# A nanobody against a DUF7673 family protein

An arginine sits on a helix of our target, a DUF7673 family protein from an unclassified Thioalkalivibrio. Its side chain can offer a partner a positive charge, hydrogen bonds and a long stem to lean on. Let's follow a nanobody that was built against this site and then altered, design by design. The structures and binding outcomes all came from computer prediction, and none was measured.

Here is the target sequence, which may be one domain of the protein: MNPATLEALNQLADAAESPTGQGRHVRLFLLGLFNGQEFPFDLTRLRVIDPDLQVAALRVLAFDMRSGTEIDHWISGGAERLARWVRLEIHSQP

And here is the starting nanobody: EVQLVESGGGLVQAGGSLRLSCAASGSLSGVLLMGWYRQAPGKQRVVVASIDTDDDPKYSNSVKGRFTISRDNAKNTVYLQMNSLKPEDTAVYYCWLLKPGFKFYWGQGTQVTVSS

Predicted structure:
């Protein structure tokens, strides 16, 4: 993974920690990218996040589409960060 | 490579109690999260409860105060104590667990039926 894509992924991961609506959109984007069967993602959520996060999301998505590597391995904070996001989203269902 | 076996389901009267067990076996290193979900006929699966590696529980609003998730580390077993059961709790209950690499596993389920 090149440095620019890694920086974009880390920016998204940091934003995903926020309890805000934007944080949830970014978190759902990353979860959907990692496992779209368990976390289907509504693309229209990307319309309402900050422009720098939109660019980061597109960069990461472009890398993932051409990569054979599971990009969740590159997330700073590791598997525990991912598990917290999973737990947060599975319990937020109506 | 991970197997989950649920047990403890059955038929119970409204207001009654059941205790579900989930025995985990296989490659259990690095388990990040365990829990229960349920699926009623014709409905989507919904999370009931989860428990993390620090034994911190979380519950859906529909079961909070009535259900208790717990874990026995020595037996690799997760429990769901279900009290004050209601007919709307009728469903197939599945144990699940999450491993690194975003890998979910779940068992075949155990039927819980609550009669009025």
């Amino acid at each position: 993974m090149n440095p620019a894509t890694l920086e974009a992924l880390n920016q998204l991961a940091d934003a995903a920690e926020s309890p805000t609506g934007q944080g949830r959109h970014v978190r759902l984007f990353l979860l959907g990218l990692f496992n779209g069967q368990e976390f289907p993602f509504d693309l229209t959520r990307l319309r309402v996040i900050d422009p720098d996060l939109q660019v980061a999301a597109l960069r990461v998505l472009a890398f993932d589409m051409r990569s054979g590597t599971e990009i969740d391995h590159w997330i700073s904070g590791g598997a525990e960060r991912l598990a917290r996001w999973v737990r947060l989203e599975i319990h937020s269902q109506p | 490579e991970v197997q989950l076996v649920e047990s403890g389901g059955g038929l119970v009267q409204a207001g009654g109690s059941l205790r579900l067990s989930c025995a985990a076996s296989g490659s259990l290193s690095g388990v990040l999260l365990m829990g229960w979900y349920r699926q009623a006929p014709g409905k989507q699966r919904v999370v009931v409860a989860s428990i993390d590696t620090d034994d911190d529980p979380k519950y859906s609003n529909s079961v909070k105060g009535r259900f208790t998730i717990s874990r026995d580390n020595a037996k690799n077993t997760v429990y769901l104590q279900m009290n004050s059961l209601k007919p709307e709790d009728t469903a197939v209950y599945y144990c699940w667990l999450l491993k690194p690499g975003f890998k979910f596993y779940w068992g075949q389920g155990t039927q819980v039926t609550v009669s009025s």

Numbering runs sequentially along each chain, with no antibody scheme. Our arginine is the target's R87, and at the start the binder's L33, S50, D52, D56 and K58 gathered around it. Nearby, the binder's V47 and W96 rested on the target's I90. From CDR3, L98, F102 and F104 shared the target's V86, and the two phenylalanines reached toward a target loop carrying N35, E38 and F39.

## 1. S50->K

We begin in CDR2, where S50->K was predicted to destabilize the complex severely. The serine had hydrogen-bonded to the target's R87 and H91, while the lysine variant had no reliable pose. Lysine is much longer and brings positive charge toward an arginine, so crowding and repulsion were both plausible causes. We kept the starting design.

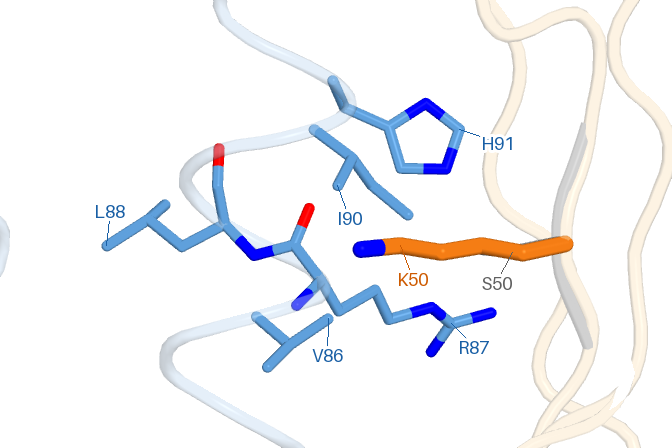
S50->K laid onto the earlier pose near the target's R87, I90 and H91, with the old side chain in gray, the new one in orange and target residues in blue. In every panel, a dashed line is a polar contact in that particular model; the text counts only contacts that most of the models share.

## 2. S50->I/D52->A/L98->K

With S50->I/D52->A/L98->K, the nanobody was expected to be a far weaker binder. The model could not place it with confidence, so consider what was removed: the hydroxyl of S50, the charge through which D52 formed a salt bridge with the target's R87, and a leucine lying against the target's nonpolar A83 and V86. Any of these losses could have mattered, and we left all three replacements behind.

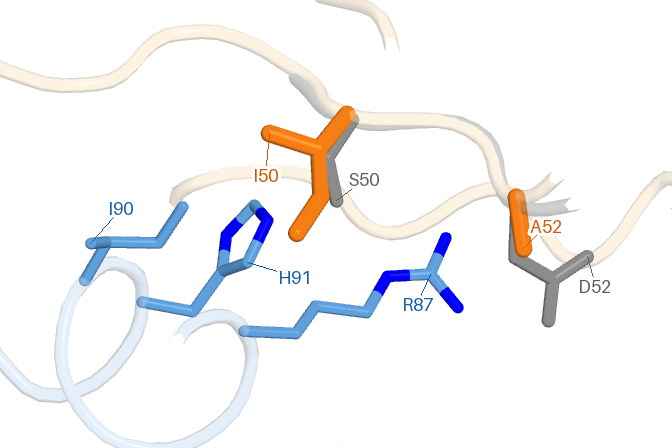
S50->I and D52->A laid onto the earlier pose, beside the target's R87, I90 and H91.

## 3. K58->R

K58->R, in CDR2, left predicted stability about where it was. Like the lysine, the arginine lay against the target's R87 and H91, though it put its positive charge close to that of R87. Apparently either long, basic side chain could serve here, and the lysine stayed.

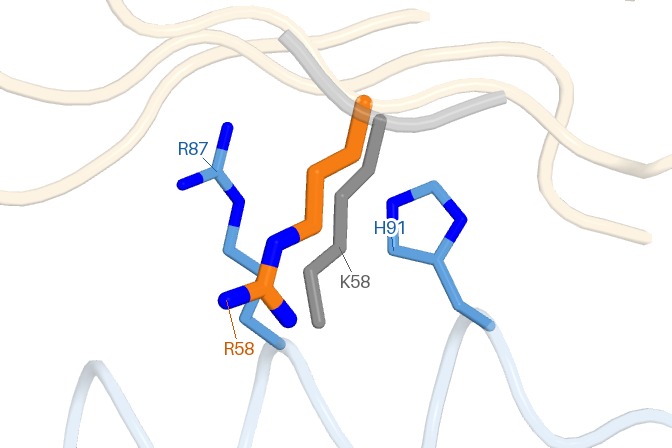
K58->R next to the target's R87 and H91.

## 4. S50->Y/L98->F/F102->R

The combination S50->Y/L98->F/F102->R was predicted to destabilize the complex greatly. It put rings in place of a small serine and a leucine, and a charge where F102 had touched the target's largely hydrophobic patch of L31, F34, F39, L82 and V86. With three replacements and no trustworthy pose, we can't assign the blame. The starting nanobody remained the best design so far.

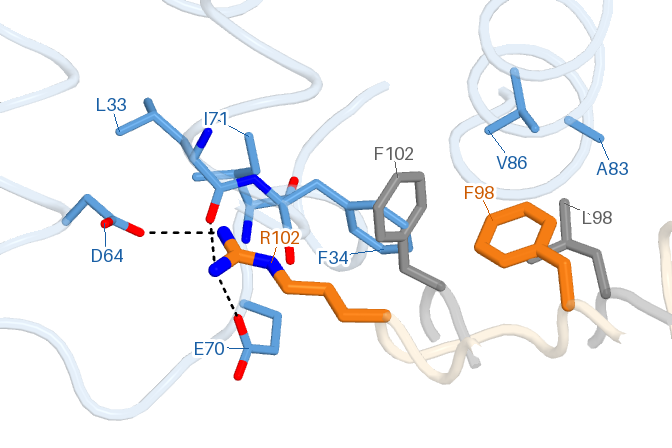
F102->R and L98->F, shown with target residues including F34, I71, A83 and V86.

## 5. D56->V

After D56->V in CDR2, the nanobody was expected to bind about as strongly as before. The aspartate had made both a salt bridge and a backbone hydrogen bond with the target's R87, and valine preserved only the hydrogen bond. So this bridge seemed dispensable, perhaps because D52 still offered a negative charge. The replacement was not adopted.

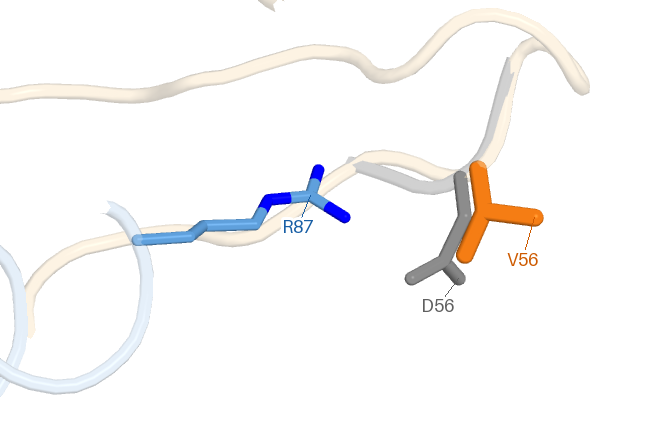
D56->V beside the target's R87.

## 6. D52->M

What about the other CDR2 aspartate? D52->M was predicted to stabilize the complex. Methionine gave up the salt bridge to the target's R87 and instead lay along A83, R84 and R87 of that helix. The binder's L32 gained contact with the target's E80, and L33 with V86. Meanwhile the binder's S50 traded its hydrogen bonds to R87 for simple packing, and F102 lost the target's F39.

A flexible, nonpolar side chain can cover the carbon stems of arginines, and that wider coverage may have outweighed the lost polar bonds. This became the best design so far.

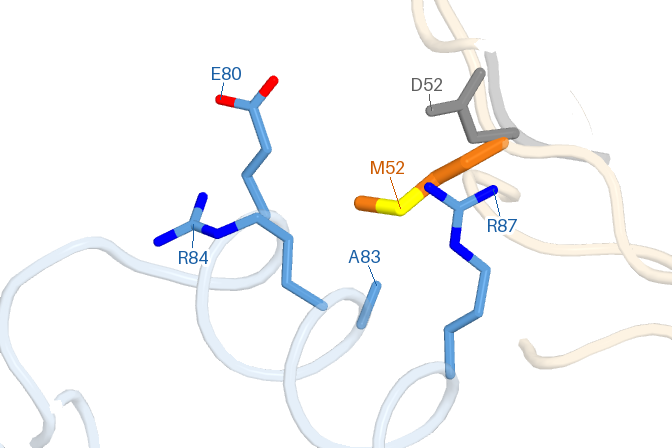
D52->M along the target's E80, A83, R84 and R87.

## 7. S50->Q

A much weaker binder was expected from S50->Q. In the M52 design, the serine had nestled against the target's R87 and H91 and still hydrogen-bonded to H91. Glutamine is neutral and can form hydrogen bonds too, yet no dependable pose emerged. Taken with the lysine result, this suggested that there was little room for a longer side chain. We kept the serine.

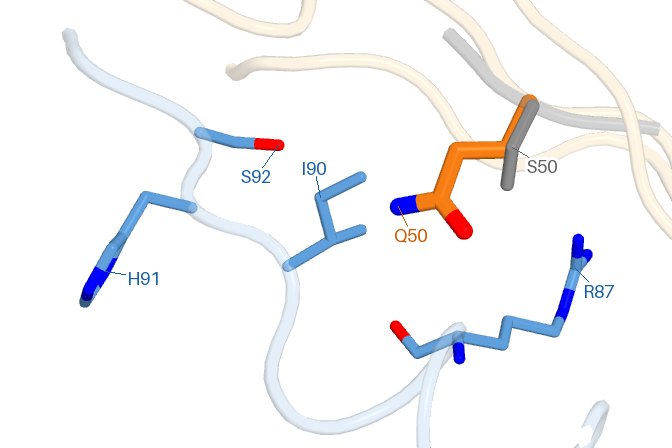
S50->Q among the target's R87, I90, H91 and S92.

## 8. I51->G/M52->W/F104->Y

Together, I51->G/M52->W/F104->Y were predicted to destabilize the complex, and their pose was uncertain. I51 had only grazed the target's R87, but glycine there might have loosened the binder's fold. Tryptophan put a rigid ring where methionine had followed the target helix, and tyrosine added a hydroxyl to a ring that had sat against the target's E38, F39 and V86. These effects could not be separated, and none of the replacements went forward.

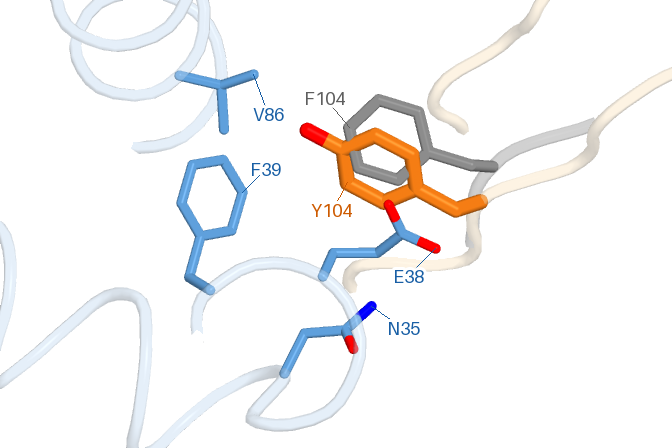
F104->Y with the target's N35, E38, F39 and V86.

## 9. P57->I

P57->I, in CDR2, made no real difference to predicted stability. Proline and isoleucine each just brushed the target's R87, so the new side chain had little to work with. Farther away, the binder's F102 lost a contact it had been making with the target's D72, at no evident cost. The M52 design stood.

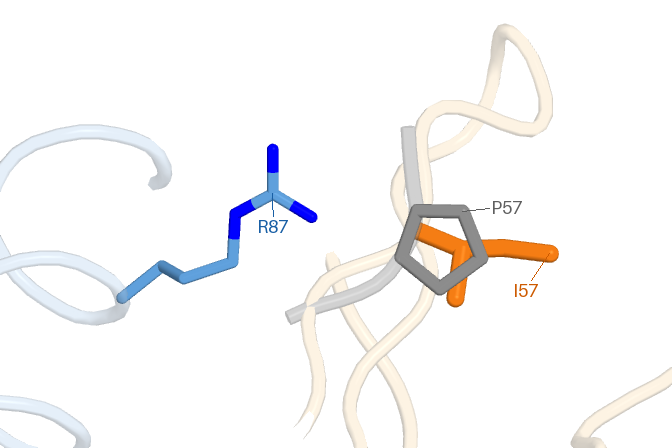
P57->I near the target's R87.

## 10. L33->F/Y59->Q/F102->M

The design with L33->F/Y59->Q/F102->M was expected to be neither a stronger nor a weaker binder. In CDR1, phenylalanine extended the leucine's reach from the target's V86 and R87 to A83 and I90. Position 59 stayed at the fringe of the target's H91. M102 held most of the old ring's contacts, gaining the target's F39 while losing D72 and L82, and the binder's P100 picked up the target's A79.

Gains and losses may have cancelled, or each may have been small. We did not keep the combination.

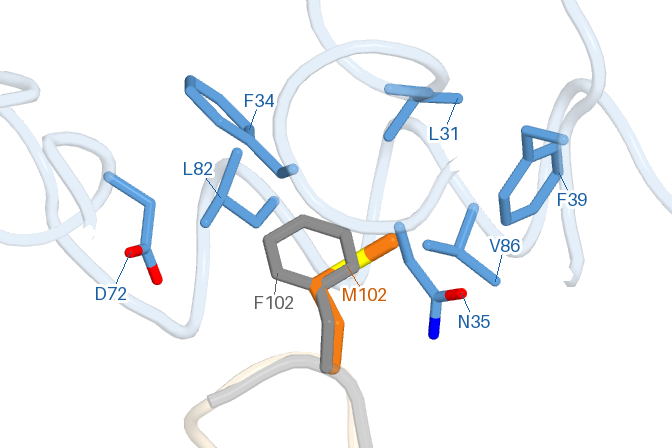
F102->M amid the target's L31, F34, N35, F39, D72, L82 and V86.

## 11. P57->A

With P57->A, predicted binding strength was essentially unchanged. Alanine, like proline, hardly met the target's R87. Evidently CDR2 could do without proline's backbone constraint, but nothing was gained, so P57 stayed.

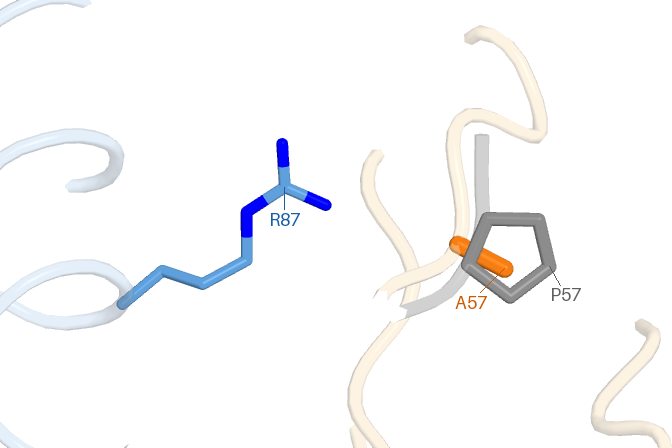
P57->A near the target's R87.

## 12. P57->Y

P57->Y was predicted neither to stabilize nor to destabilize the complex. Even this large ring only skimmed the target's R87. Small, branched and aromatic residues had now behaved alike, as we might expect of a side chain largely outside the interface. Again we retained proline.

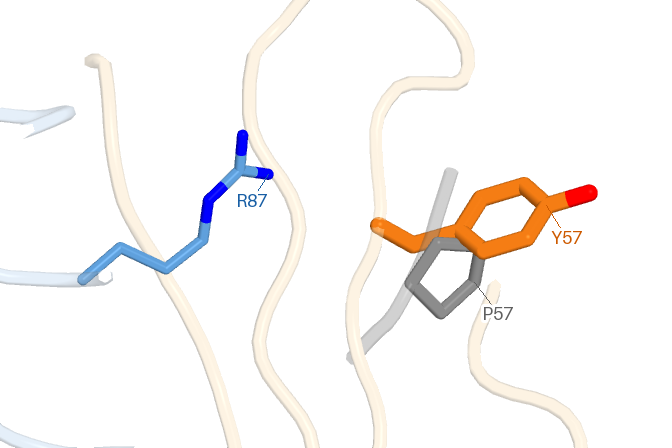
P57->Y near the target's R87.

## 13. F102->E

Turning to CDR3, F102->E was expected to give a binder of much the same strength. The phenylalanine had touched the target's L31, F34, N35, D72, L82 and V86, with a backbone hydrogen bond to N35. Glutamate kept only a glancing contact with F34.

How was so much loss tolerated? Other binder residues may have compensated: L33 gained the target's A83, L98 gained F34, and P100 gained A79. The ring appeared less essential than its contacts suggested, though we kept it in the absence of a gain.

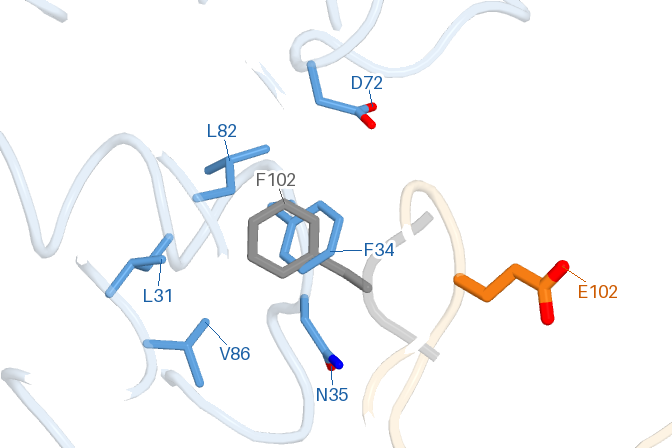
F102->E with the target's L31, F34, N35, D72, L82 and V86.

## 14. P57->Y/K58->Y/F102->W

P57->Y/K58->Y/F102->W yielded what was expected to be a weaker binder, with no well-defined pose. Since Y57 alone had been neutral, suspicion fell on the other two or on the combination. A tyrosine might have fitted poorly where K58 had lain against the target's R87 and H91, or tryptophan might have been too bulky beside the target's F34 and L82. The M52 design remained the best design so far.

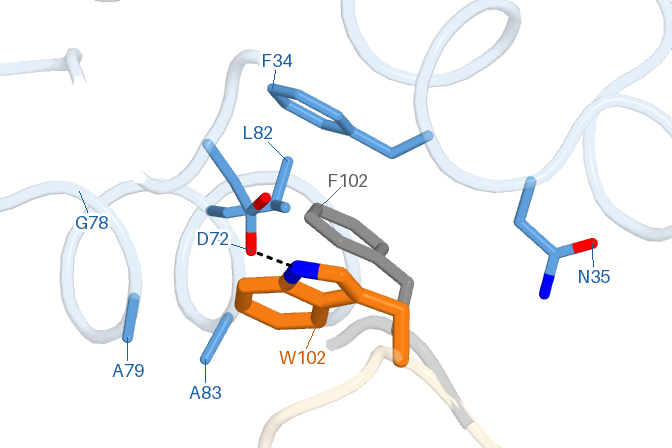
F102->W with target residues including F34, N35, D72 and L82.

## 15. L32->Q/M52->D/P100->G

The replacements L32->Q/M52->D/P100->G were predicted to stabilize the complex. In CDR1, Q32 kept the leucine's contacts with the target's A79 and A83, let go of E80, and added a hydrogen bond to the backbone of A79. Aspartate at 52 restored the salt bridge to the target's R87. The binder's S50 regained its hydrogen bonds to R87 while packing less closely, and L33 lost the target's V86. In CDR3, G100 lightly touched the target's A79 and L82, where proline had made no steady contact.

Notice that this design differed from the start only by Q32 and G100, so one or both presumably supplied the advance over it, perhaps through the new hydrogen bond or a more pliable loop. It went forward as the best design so far.

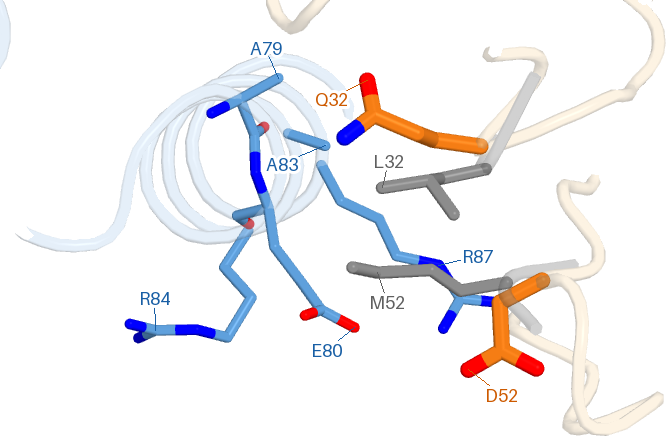
L32->Q and M52->D along the target's A79, E80, A83, R84 and R87.

## 16. F102->V

F102->V was expected to make a stronger binder. Valine held on to the target's F34 and L82 and the backbone hydrogen bond to N35, while shedding the ring's packing against N35 and D72. The binder's Q32 also lost its contact and hydrogen bond with the target's A79.

The contacts alone don't explain a gain. Possibly a compact hydrophobic side chain let CDR3 settle more comfortably. We carried V102 forward.

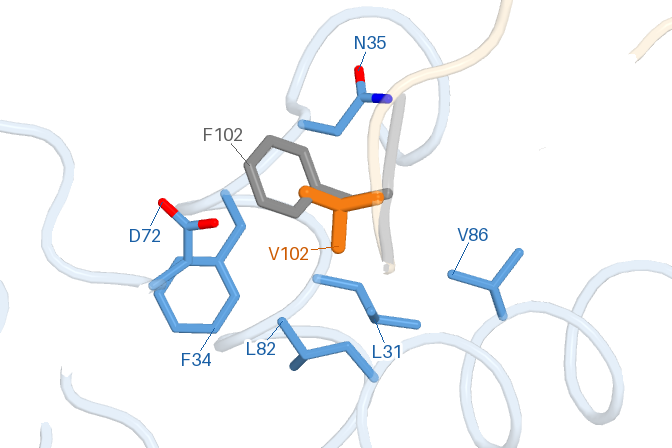
F102->V with the target's L31, F34, N35, D72, L82 and V86.

## 17. Y59->F

Predicted stability held steady with Y59->F in CDR2. With or without its hydroxyl, the ring scarcely reached the target's H91, so that group probably contributed little. The binder's D52 added some packing against the target's R87, to no clear benefit, and we kept the tyrosine.

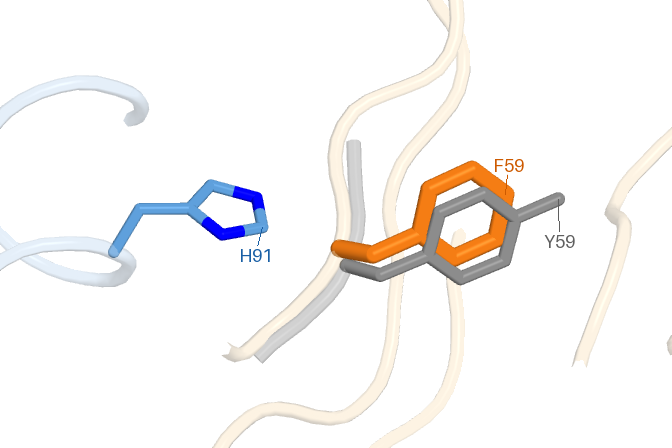
Y59->F near the target's H91.

## What this target wants from a binder

The best design overall was the sixteenth, which differed from the start by L32->Q/P100->G/F102->V. It was expected to be a far stronger binder than the starting nanobody, and its interface was modelled with confidence.

Here is its sequence: EVQLVESGGGLVQAGGSLRLSCAASGSLSGVQLMGWYRQAPGKQRVVVASIDTDDDPKYSNSVKGRFTISRDNAKNTVYLQMNSLKPEDTAVYYCWLLKGGVKFYWGQGTQVTVSS

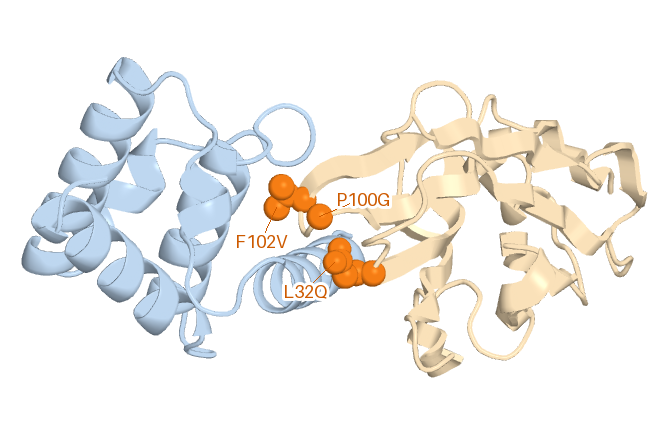
The whole final complex, with the target in pale blue, the binder in pale orange and the side chains that differ from the start as orange spheres.

So what did the predictions favor? Facing the target's R87 and H91, they favored a small, hydrogen-bonding serine at binder position 50. Every design that enlarged it fared far worse, including two with no other replacement. D52 and D56 supplied salt bridges to R87, but each could be given up singly, and methionine also suited position 52. Lysine or arginine served at 58.

The nonpolar face of that helix was covered by hydrophobic side chains: the binder's Y37, V47 and W96 on the target's I90, L98 on A83 and V86, and F104 on V86 and the loop at E38 and F39. None of these was tested alone, so their importance is inferred from the modelled contacts.

Beside the target's F34 and L82, the predictions preferred a compact valine at 102 to phenylalanine. They also favored Q32 and G100 as a pair, near the target's A83 and A79, while positions 57 and 59 offered little to gain. Above all, they argued against crowding position 50, and they gave no support to adding bulk just to touch more of the target.